The target was a DUF4412 domain-containing protein from a Bacteroidota bacterium.

Target sequence: MFRTYLLLLLSIFLSQTSTAQRRLTEATLHYTVESATADSSIQALLQGVSYTCYIKGVNSRMELASDMGKESTLLLGKTGQVIILKELGTQHYLTRLASKQWQQMNQLYDDAQLKLLPDTLLISGYSCKKALFQFGDGTTREVWYTIQVVPIYREFQLFAKKIPGLLVQYEATIGKAPVLFKLKGVNYNPVQAALFDVPEKGFRILKWEQAESVNDNQ

Starting minibinder: GRRRRRRLLERVKKELERTPEAENIKKAVSLVSDFLPDEDSEELAAIFEKRVRKVEKQHGPPLTADNLLIIAEFFFFFFYPPDDDDDFFFRLPR

This is the structural model for those sequences.
Amino acid sequence: MFRTYLLLLLSIFLSQTSTAQRRLTEATLHYTVESATADSSIQALLQGVSYTCYIKGVNSRMELASDMGKESTLLLGKTGQVIILKELGTQHYLTRLASKQWQQMNQLYDDAQLKLLPDTLLISGYSCKKALFQFGDGTTREVWYTIQVVPIYREFQLFAKKIPGLLVQYEATIGKAPVLFKLKGVNYNPVQAALFDVPEKGFRILKWEQAESVNDNQ
Amino acid sequence: GRRRRRRLLERVKKELERTPEAENIKKAVSLVSDFLPDEDSEELAAIFEKRVRKVEKQHGPPLTADNLLIIAEFFFFFFYPPDDDDDFFFRLPR
């Protein structure tokens, strides 16, 4: 009787230890981009739009792509440099941000209050937990994240870099279009280092001020 | 500078609201083209129009001024760097 209970308890403990967390230093993350509303014009606008994050050590590359064009953001962790690449048809634009400029642009996110909630949900095969952000402008955001896959370098998650896990589902905007990002999959194959190279030619340099002066003709 | 883009988009909205539905796509393309750098404007305006026509076909009802404004702001997301007054890199709505 006692030996039987001990074996059953040991079996229960062993089954509890079988849950694995994967620490992530290198991967490709694939997100779907869906309409957050039932508006069919938004649904049509977002058709064929995808979001991809490449992670290699302290470097990340986030690509928002459509058949119209692509925006890529390079976060280069050793220097704190941020490179924004914009591609529309044959036109290629590059904007460089210093670490201080990037920090100022993200101050709302860095100052946000984060509350990890007990709510759970299965999304895309991931066991997710809920988090709540309270931003300094009074707005709030709920997101779903998993601890099954935990990125070590989380700057690519922007507002959610303090979450101890991987974003699985959250709402946002692209321009004014309300969107839902949902993790489609994680590819653990090696990521090419060349993805984090800054182009030396073939791009028109747009400084922050030059981007605004380009608009002056309007 | 950041308010300059908002004022332009507000002007675009007002112009489109005054435009008959049969003409609003061509008007939107013209307004977007005027906003673009002269050397790039022909190609980029054609890309914008192609996206608008794709949305029109799949949407069904005629595109409203508000629909066209959202499409224009989506297009400009791929062209201009964000600023601290706009949604920035999946910035959450207000």
């Amino acid at each position: 009787m006692f030996r039987t209970y001990l074996l059953l308890l040991l079996s229960i403990f062993l089954s509890q230890t079988s849950t694995a967390q994967r620490r992530l230093t290198e991967a490709t993350l694939h997100y779907t981009v869906e309409s957050a509303t039932a508006d069919s014009s938004i649904q049509a606008l977002l058709q064929g739009v995808s979001y991809t994050c490449y992670i290699k050590g302290v470097n990340s590359r986030m690509e928002l792509a459509s058949d119209m064009g692509k925006e890529s953001t390079l976060l280069l962790g050793k220097t704190g440099q941020v490179i924004i690449l914009k591609e529309l048809g044959t036109q290629h634009y590059l904007t460089r941000l210093a670490s201080k400029q990037w920090q100022q642009m993200n101050q709302l996110y860095d100052d946000a209050q984060l509350k990890l909630l007990p709510d759970t949900l299965l999304i895309s095969g991931y066991s997710c937990k809920k988090a709540l952000f309270q931003f300094g402008d009074g707005t709030t955001r709920e997101v779903w994240y998993t601890i099954q896959v935990v990125p070590i370098y989380r700057e690519f998650q922007l507002f959610a870099k303090k979450i101890p896990g991987l974003l699985v589902q959250y709402e946002a905007t692209i321009g004014k279009a309300p969107v839902l990002f949902k993790l489609k999959g994680v590819n653990y194959n090696p990521v090419q280092a060349a993805l984090f190279d800054v182009p030396e030619k073939g791009f028109r340099i747009l400084k922050w001020e030059q981007a605004e002066s380009v608009n002056d003709n309007q | 500078g950041r308010r300059r883009r908002r004022r332009l988009l507000e002007r675009v909205k007002k112009e489109l609201e005054r435009t008959p539905e049969a003409e609003n796509i061509k008007k939107a393309v013209s307004l977007v083209s005027d906003f673009l750098p002269d050397e790039d404007s022909e190609e980029l305006a054609a890309i914008f129009e192609k996206r608008v026509r794709k949305v029109e076909k799949q949407h069904g009802p005629p595109l409203t001024a508000d629909n066209l404004l959202i499409i224009a702001e989506f297009f400009f997301f791929f062209f201009y760097p964000p600023d601290d007054d706009d949604d920035f890199f999946f910035r959450l709505p207000r």

All structures and effects on binding described here were computed, not measured.

## Candidate 1

R2I, E39D, F77M and D83Y were together predicted to be harmless, and the starting design remained the incumbent. The shorter D39 lost a salt bridge to the target's R204. In helix 4, M77 left target residues L64 and E71 but kept its contact with I174 and its backbone hydrogen bond to K86.

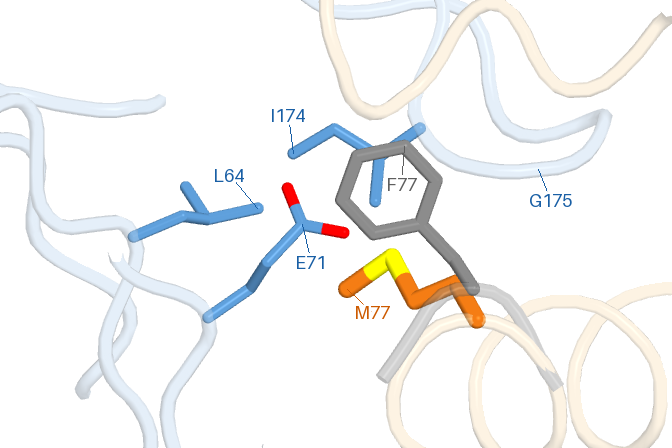
F77M near target L64, E71 and I174, with the old side chain gray, the new one orange and target residues blue. In every panel, a dashed line is a polar contact in that particular model; some don't hold up in repeat predictions, and the text doesn't count them.

## Candidate 2

Combining E43I, I71L and F74W was predicted to be severely damaging. In helix 3, E43 had hydrogen-bonded to the target's T90 and Q91, which isoleucine's side chain cannot do. L71 still met target L45, while the bulkier W74 traded M68 for L46, V49 and A177. Those added hydrophobic contacts apparently could not offset the losses.

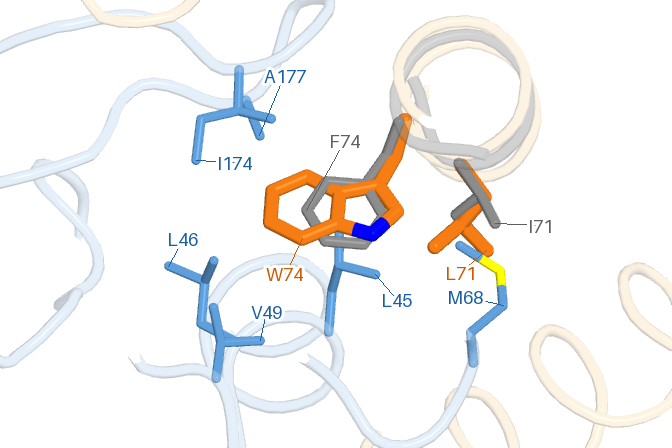
F74W and I71L beside target L45, V49, M68 and I174.

## Candidate 3

With E39Q, F79L and F89Y, the design scored level with the incumbent. Neutral Q39 gave up the salt bridge to target R204, and loop residue Y89 left the target's I84, W102 and L158. L79 still lay against target L88 and Y93, suggesting that a smaller hydrophobic group could serve there.

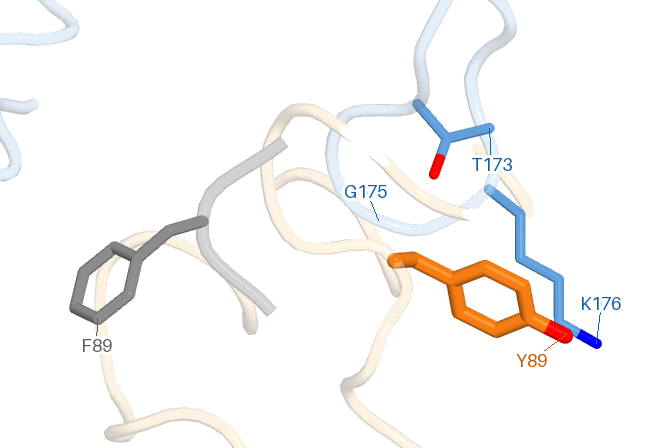
F89Y near target T173 and K176, with the old binder overlaid on the new pose.

## Candidate 4

D40E, F78Y and D87S were predicted to be tolerated. E40 preserved the acid's bonds to target Y93 and R204. Y78 kept only L64 of the target patch that phenylalanine had covered, and S87 lost a hydrogen bond to target T173, both at no evident net cost.

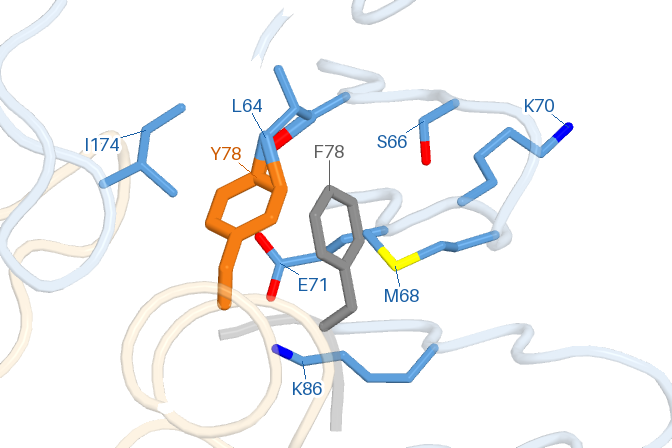
F78Y among target L64, M68, K70 and E71.

## Candidate 5

The set E43T, H59L, F77N and F89Y was predicted to destabilize the complex. T43 and L59 lost hydrogen bonds to the target's T90 and Q91, and S40 and S41, respectively. Polar N77 retained only its backbone bond to target K86. Y89 shifted to target M105, but this mutation had been tolerated earlier, making the others likelier causes.

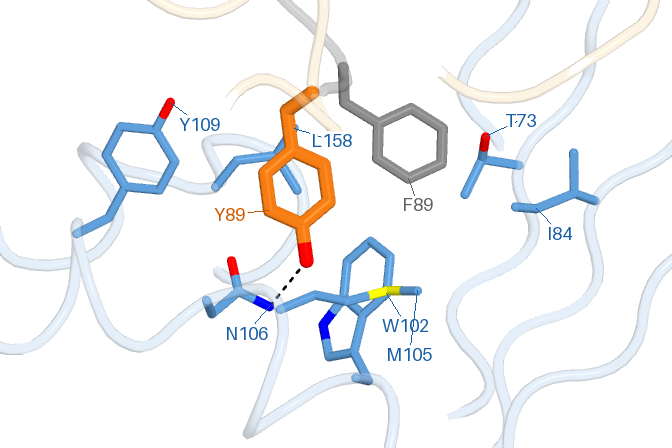
F89Y near target I84, W102, M105 and L158.

## Candidate 6

F35L, K54Q and P93V left predicted binding essentially unchanged. F35 had only grazed the target. Q54 lost the salt bridge to target D67, and V93 drew away from target R141 and A172, so neither interaction appeared essential.

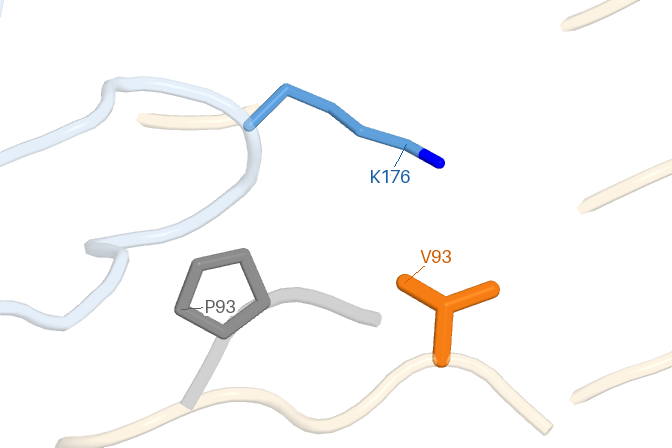
P93V near target K176, with the old binder superimposed on the new pose.

## Candidate 7

Three loop mutations, P81F, F89G and R91F, were predicted to be harmless overall. F81 left target T95, and G89 had no side chain to reach I84, W102 or L158. However, F91 settled against the target's Y51, L64 and F181, so one hydrophobic contact may have compensated for another.

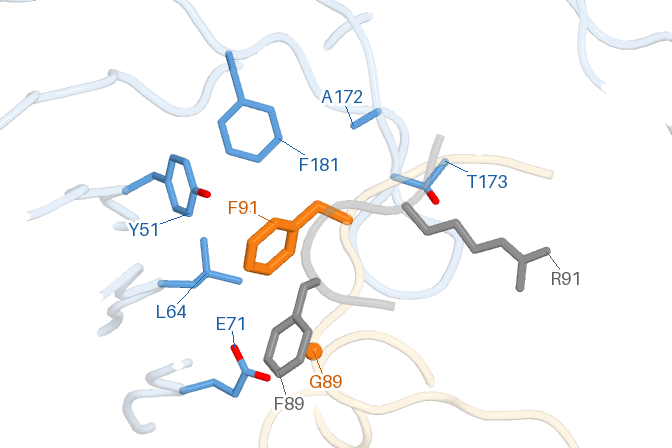
R91F and F89G near target Y51, L64 and F181, with the old binder overlaid on the new pose.

## Candidate 8

F77I, Y80P and P81F were predicted to be advantageous, and this candidate became the incumbent. The pose shifted, with I77 holding on to target L64, E71 and K86. Y80 had offered a backbone hydrogen bond to K86, whereas P80 nestled against the target's K86, Y93 and L206. Proline's rigid ring may have steadied the turn out of helix 4. F81 made no lasting contact, and the binder's F74 gained target V49 and S66.

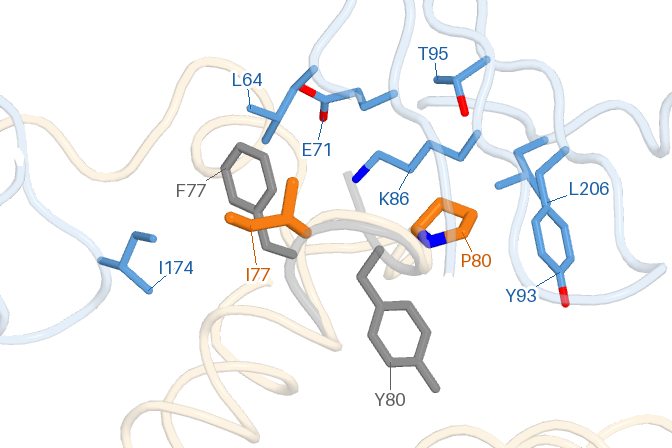
F77I and Y80P with target L64, E71, K86, Y93 and L206.

## Candidate 9

A design carrying L44S, I71L and F79H was expected to be a weaker binder than the new incumbent. S44 exchanged leucine's packing against target L88 and Q91 for a hydrogen bond to Q91. H79 moved from target Y93 to L88, and L71 stayed on L45. Polar side chains probably suited the greasy surface around L88 poorly.

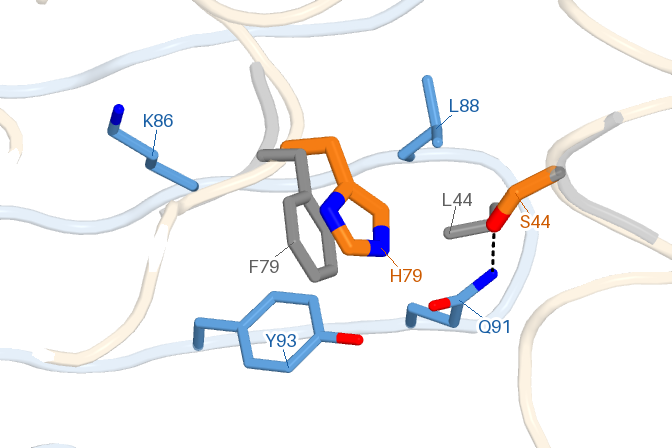
F79H and L44S around target L88, Q91 and Y93.

## Candidate 10

E39W, F78K, P80V and F90V scored far below the incumbent, and the pose moved. K78 formed a salt bridge with target E71 but gave up most of phenylalanine's broad footprint, including M68 and L88. V80 loosened from the proline's site, V90 left target L64 and F181 for F135 and R141, and W39 could not pair with R204's charge. A new salt bridge seemed a poor exchange for so much packing.

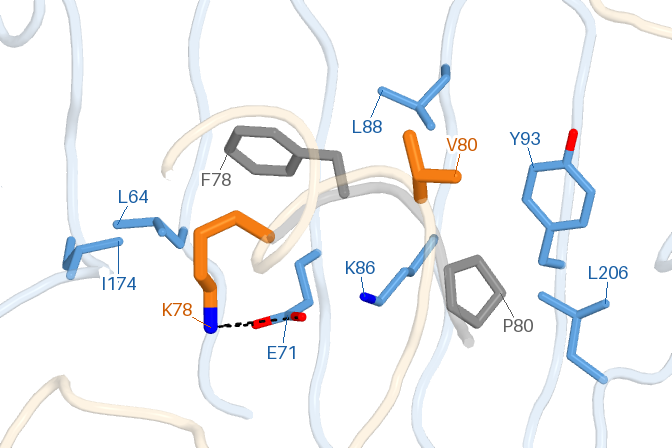
F78K and P80V near target L64, E71, K86 and L206.

## Candidate 11

K13I, P80R and L92R were predicted to be harmful, although I13 removed a possible repulsion with target K176. In a shifted pose, R80 kept only target L206, and R92 lost leucine's hold on target Y109 and F159. Long, charged side chains likely fitted these nonpolar contacts badly.

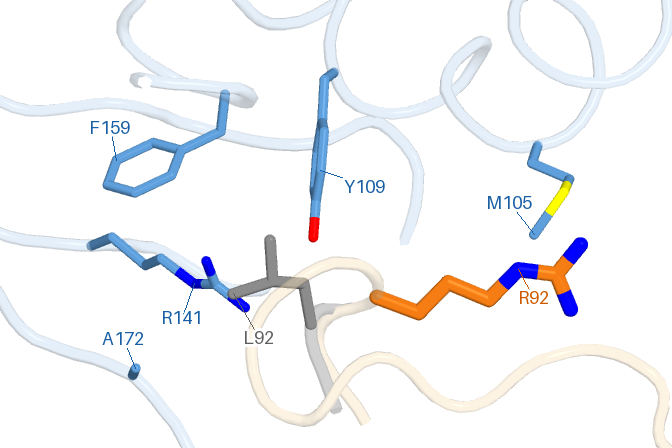
L92R near target Y109, R141 and F159.

## Candidate 12

R51K, K54E, N67Q and R91N were predicted to stabilize the complex, and all four were carried forward in a new incumbent. K51 lost a hydrogen bond to target L45 but kept the salt bridge to D67. The longer Q67 hydrogen-bonded to target D39 as well as S41. N91, replacing a loosely engaged arginine, met target F181 and made a backbone bond to R141. These gains may have outweighed E54, which turned a salt bridge with D67 into a like-charge pairing.

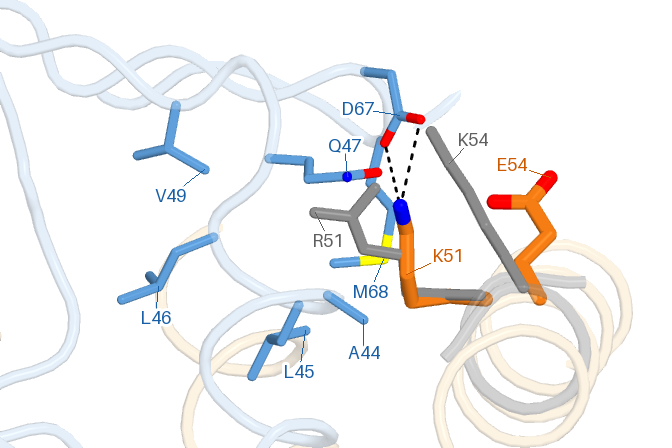
R51K and K54E near target L45, D67 and M68.

## Candidate 13

The mutations F35Y, F75L and R94Q were predicted to be damaging. In the incumbent, F35 rested on target W208, a contact that Y35 lost. L75 still reached target M68 and L88, and Q94 gained T173. Losing W208, or shrinking the side chain at 75, could account for the decline.

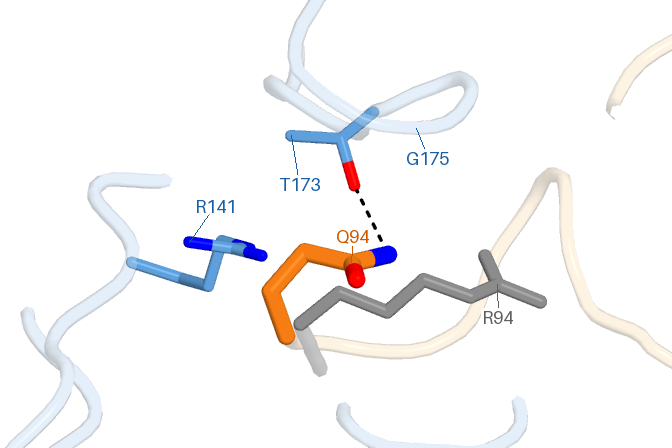
R94Q near target R141, T173 and G175.

## Candidate 14

D34K, F35H, Q58N and I77S gave what was expected to be a weaker binder, with an altered pose. K34 made no stable contact, H35 left target W208, and the shorter N58 lost its hydrogen bond to target Q47. Like asparagine before it, S77 kept the backbone bond to target K86 without packing against L64 or E71, suggesting that this position needed nonpolar bulk.

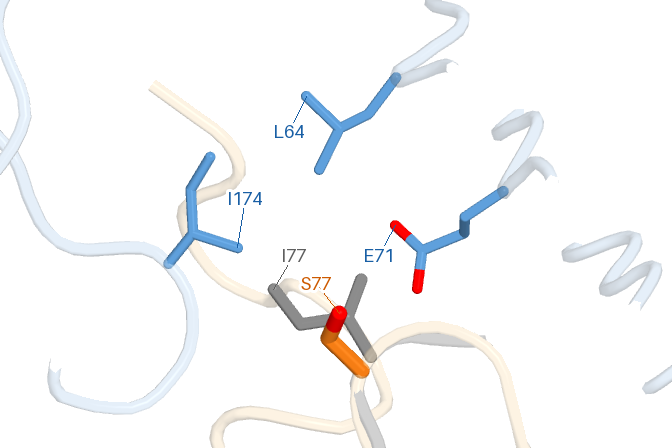
I77S beside target L64, E71 and I174.

## Candidate 15

With D40G, L44N and F81P, the pose changed and the candidate scored below the incumbent. Glycine erased the acid's bonds to target Y93 and R204, which glutamate had preserved. N44 still touched target L88 but lost Q91. The return to P81 removed a contact with target W208 that F81 had acquired in the incumbent.

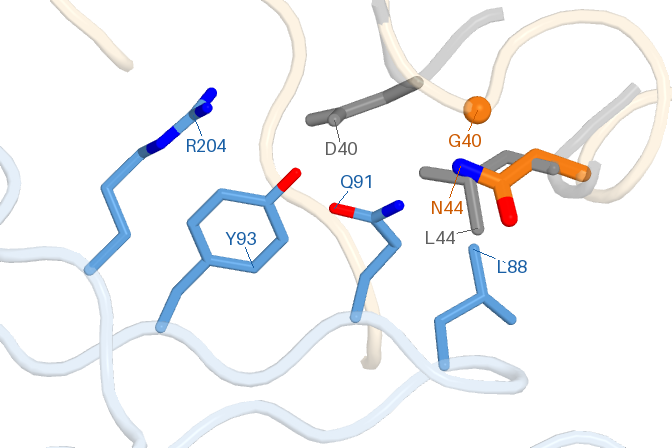
L44N and D40G near target L88, Q91, Y93 and R204.

## Candidate 16

K13Y, P80W and D86N were predicted to destabilize the complex. Y13 made no lasting contact, and position 86 stayed peripheral. As the pose shifted, W80 only brushed target K86 and L206 and lost Y93. Neither valine, arginine nor tryptophan had reproduced proline's fit, hinting that its compact ring mattered.

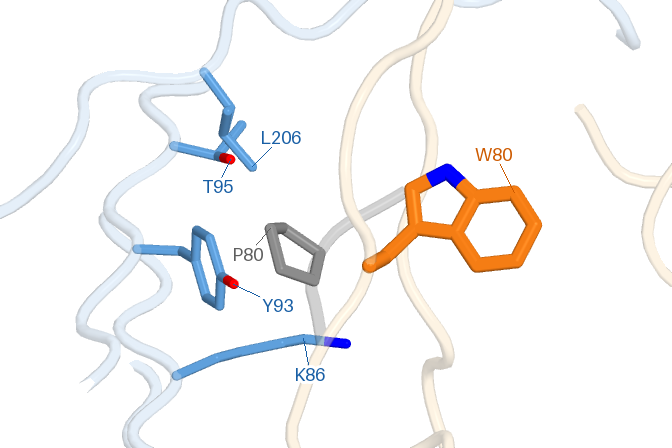
P80W near target K86, Y93 and L206.

## What the predictions favored

The best design was candidate 12, which carried R51K, K54E, N67Q, F77I, Y80P, P81F and R91N. It scored above the start and had a confidently modelled interface.

Final sequence: GRRRRRRLLERVKKELERTPEAENIKKAVSLVSDFLPDEDSEELAAIFEKKVREVEKQHGPPLTADQLLIIAEFFFIFFPFPDDDDDFFFNLPR

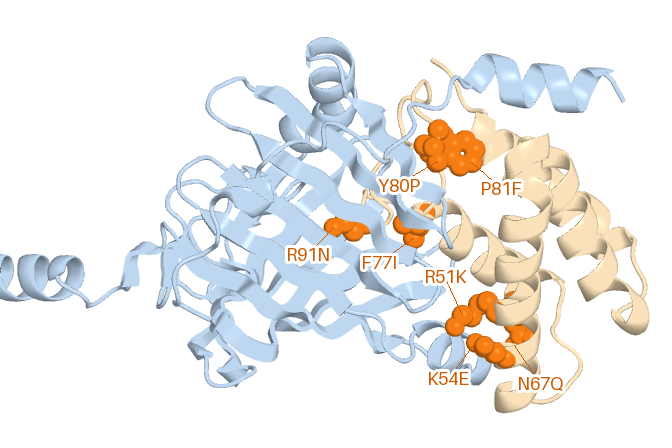
The final complex, with the target pale blue, the binder pale orange and the mutated side chains as orange spheres.

Mutations always came in groups, so preferences at single positions remained inferences. The predictions favored a hydrophobic core, with the binder's L44, I47, I71, F74, F75 and F78 covering the target's L45, L64, M68, L88 and I174. Binder position 77 suited a nonpolar side chain, 78 an aromatic one, 79 phenylalanine or leucine, and 80 proline. Phenylalanines at 35 and 81 leaned on target W208.

Around this core, the models favored an acid at binder position 40 for target Y93 and R204, glutamate at 43 for T90 and Q91, a positive charge at 51 for D67, and hydrogen-bonding side chains at 59 and 67 for S41. The salt bridges from binder positions 39 and 54, and the ring at 89, appeared dispensable.

The changes to avoid, judging by the lower-scoring candidates, were polar residues at binder positions 44, 77 and 79, lysine at 78, tryptophan at 74, removing the acids at 40 or 43, and replacing the proline at 80.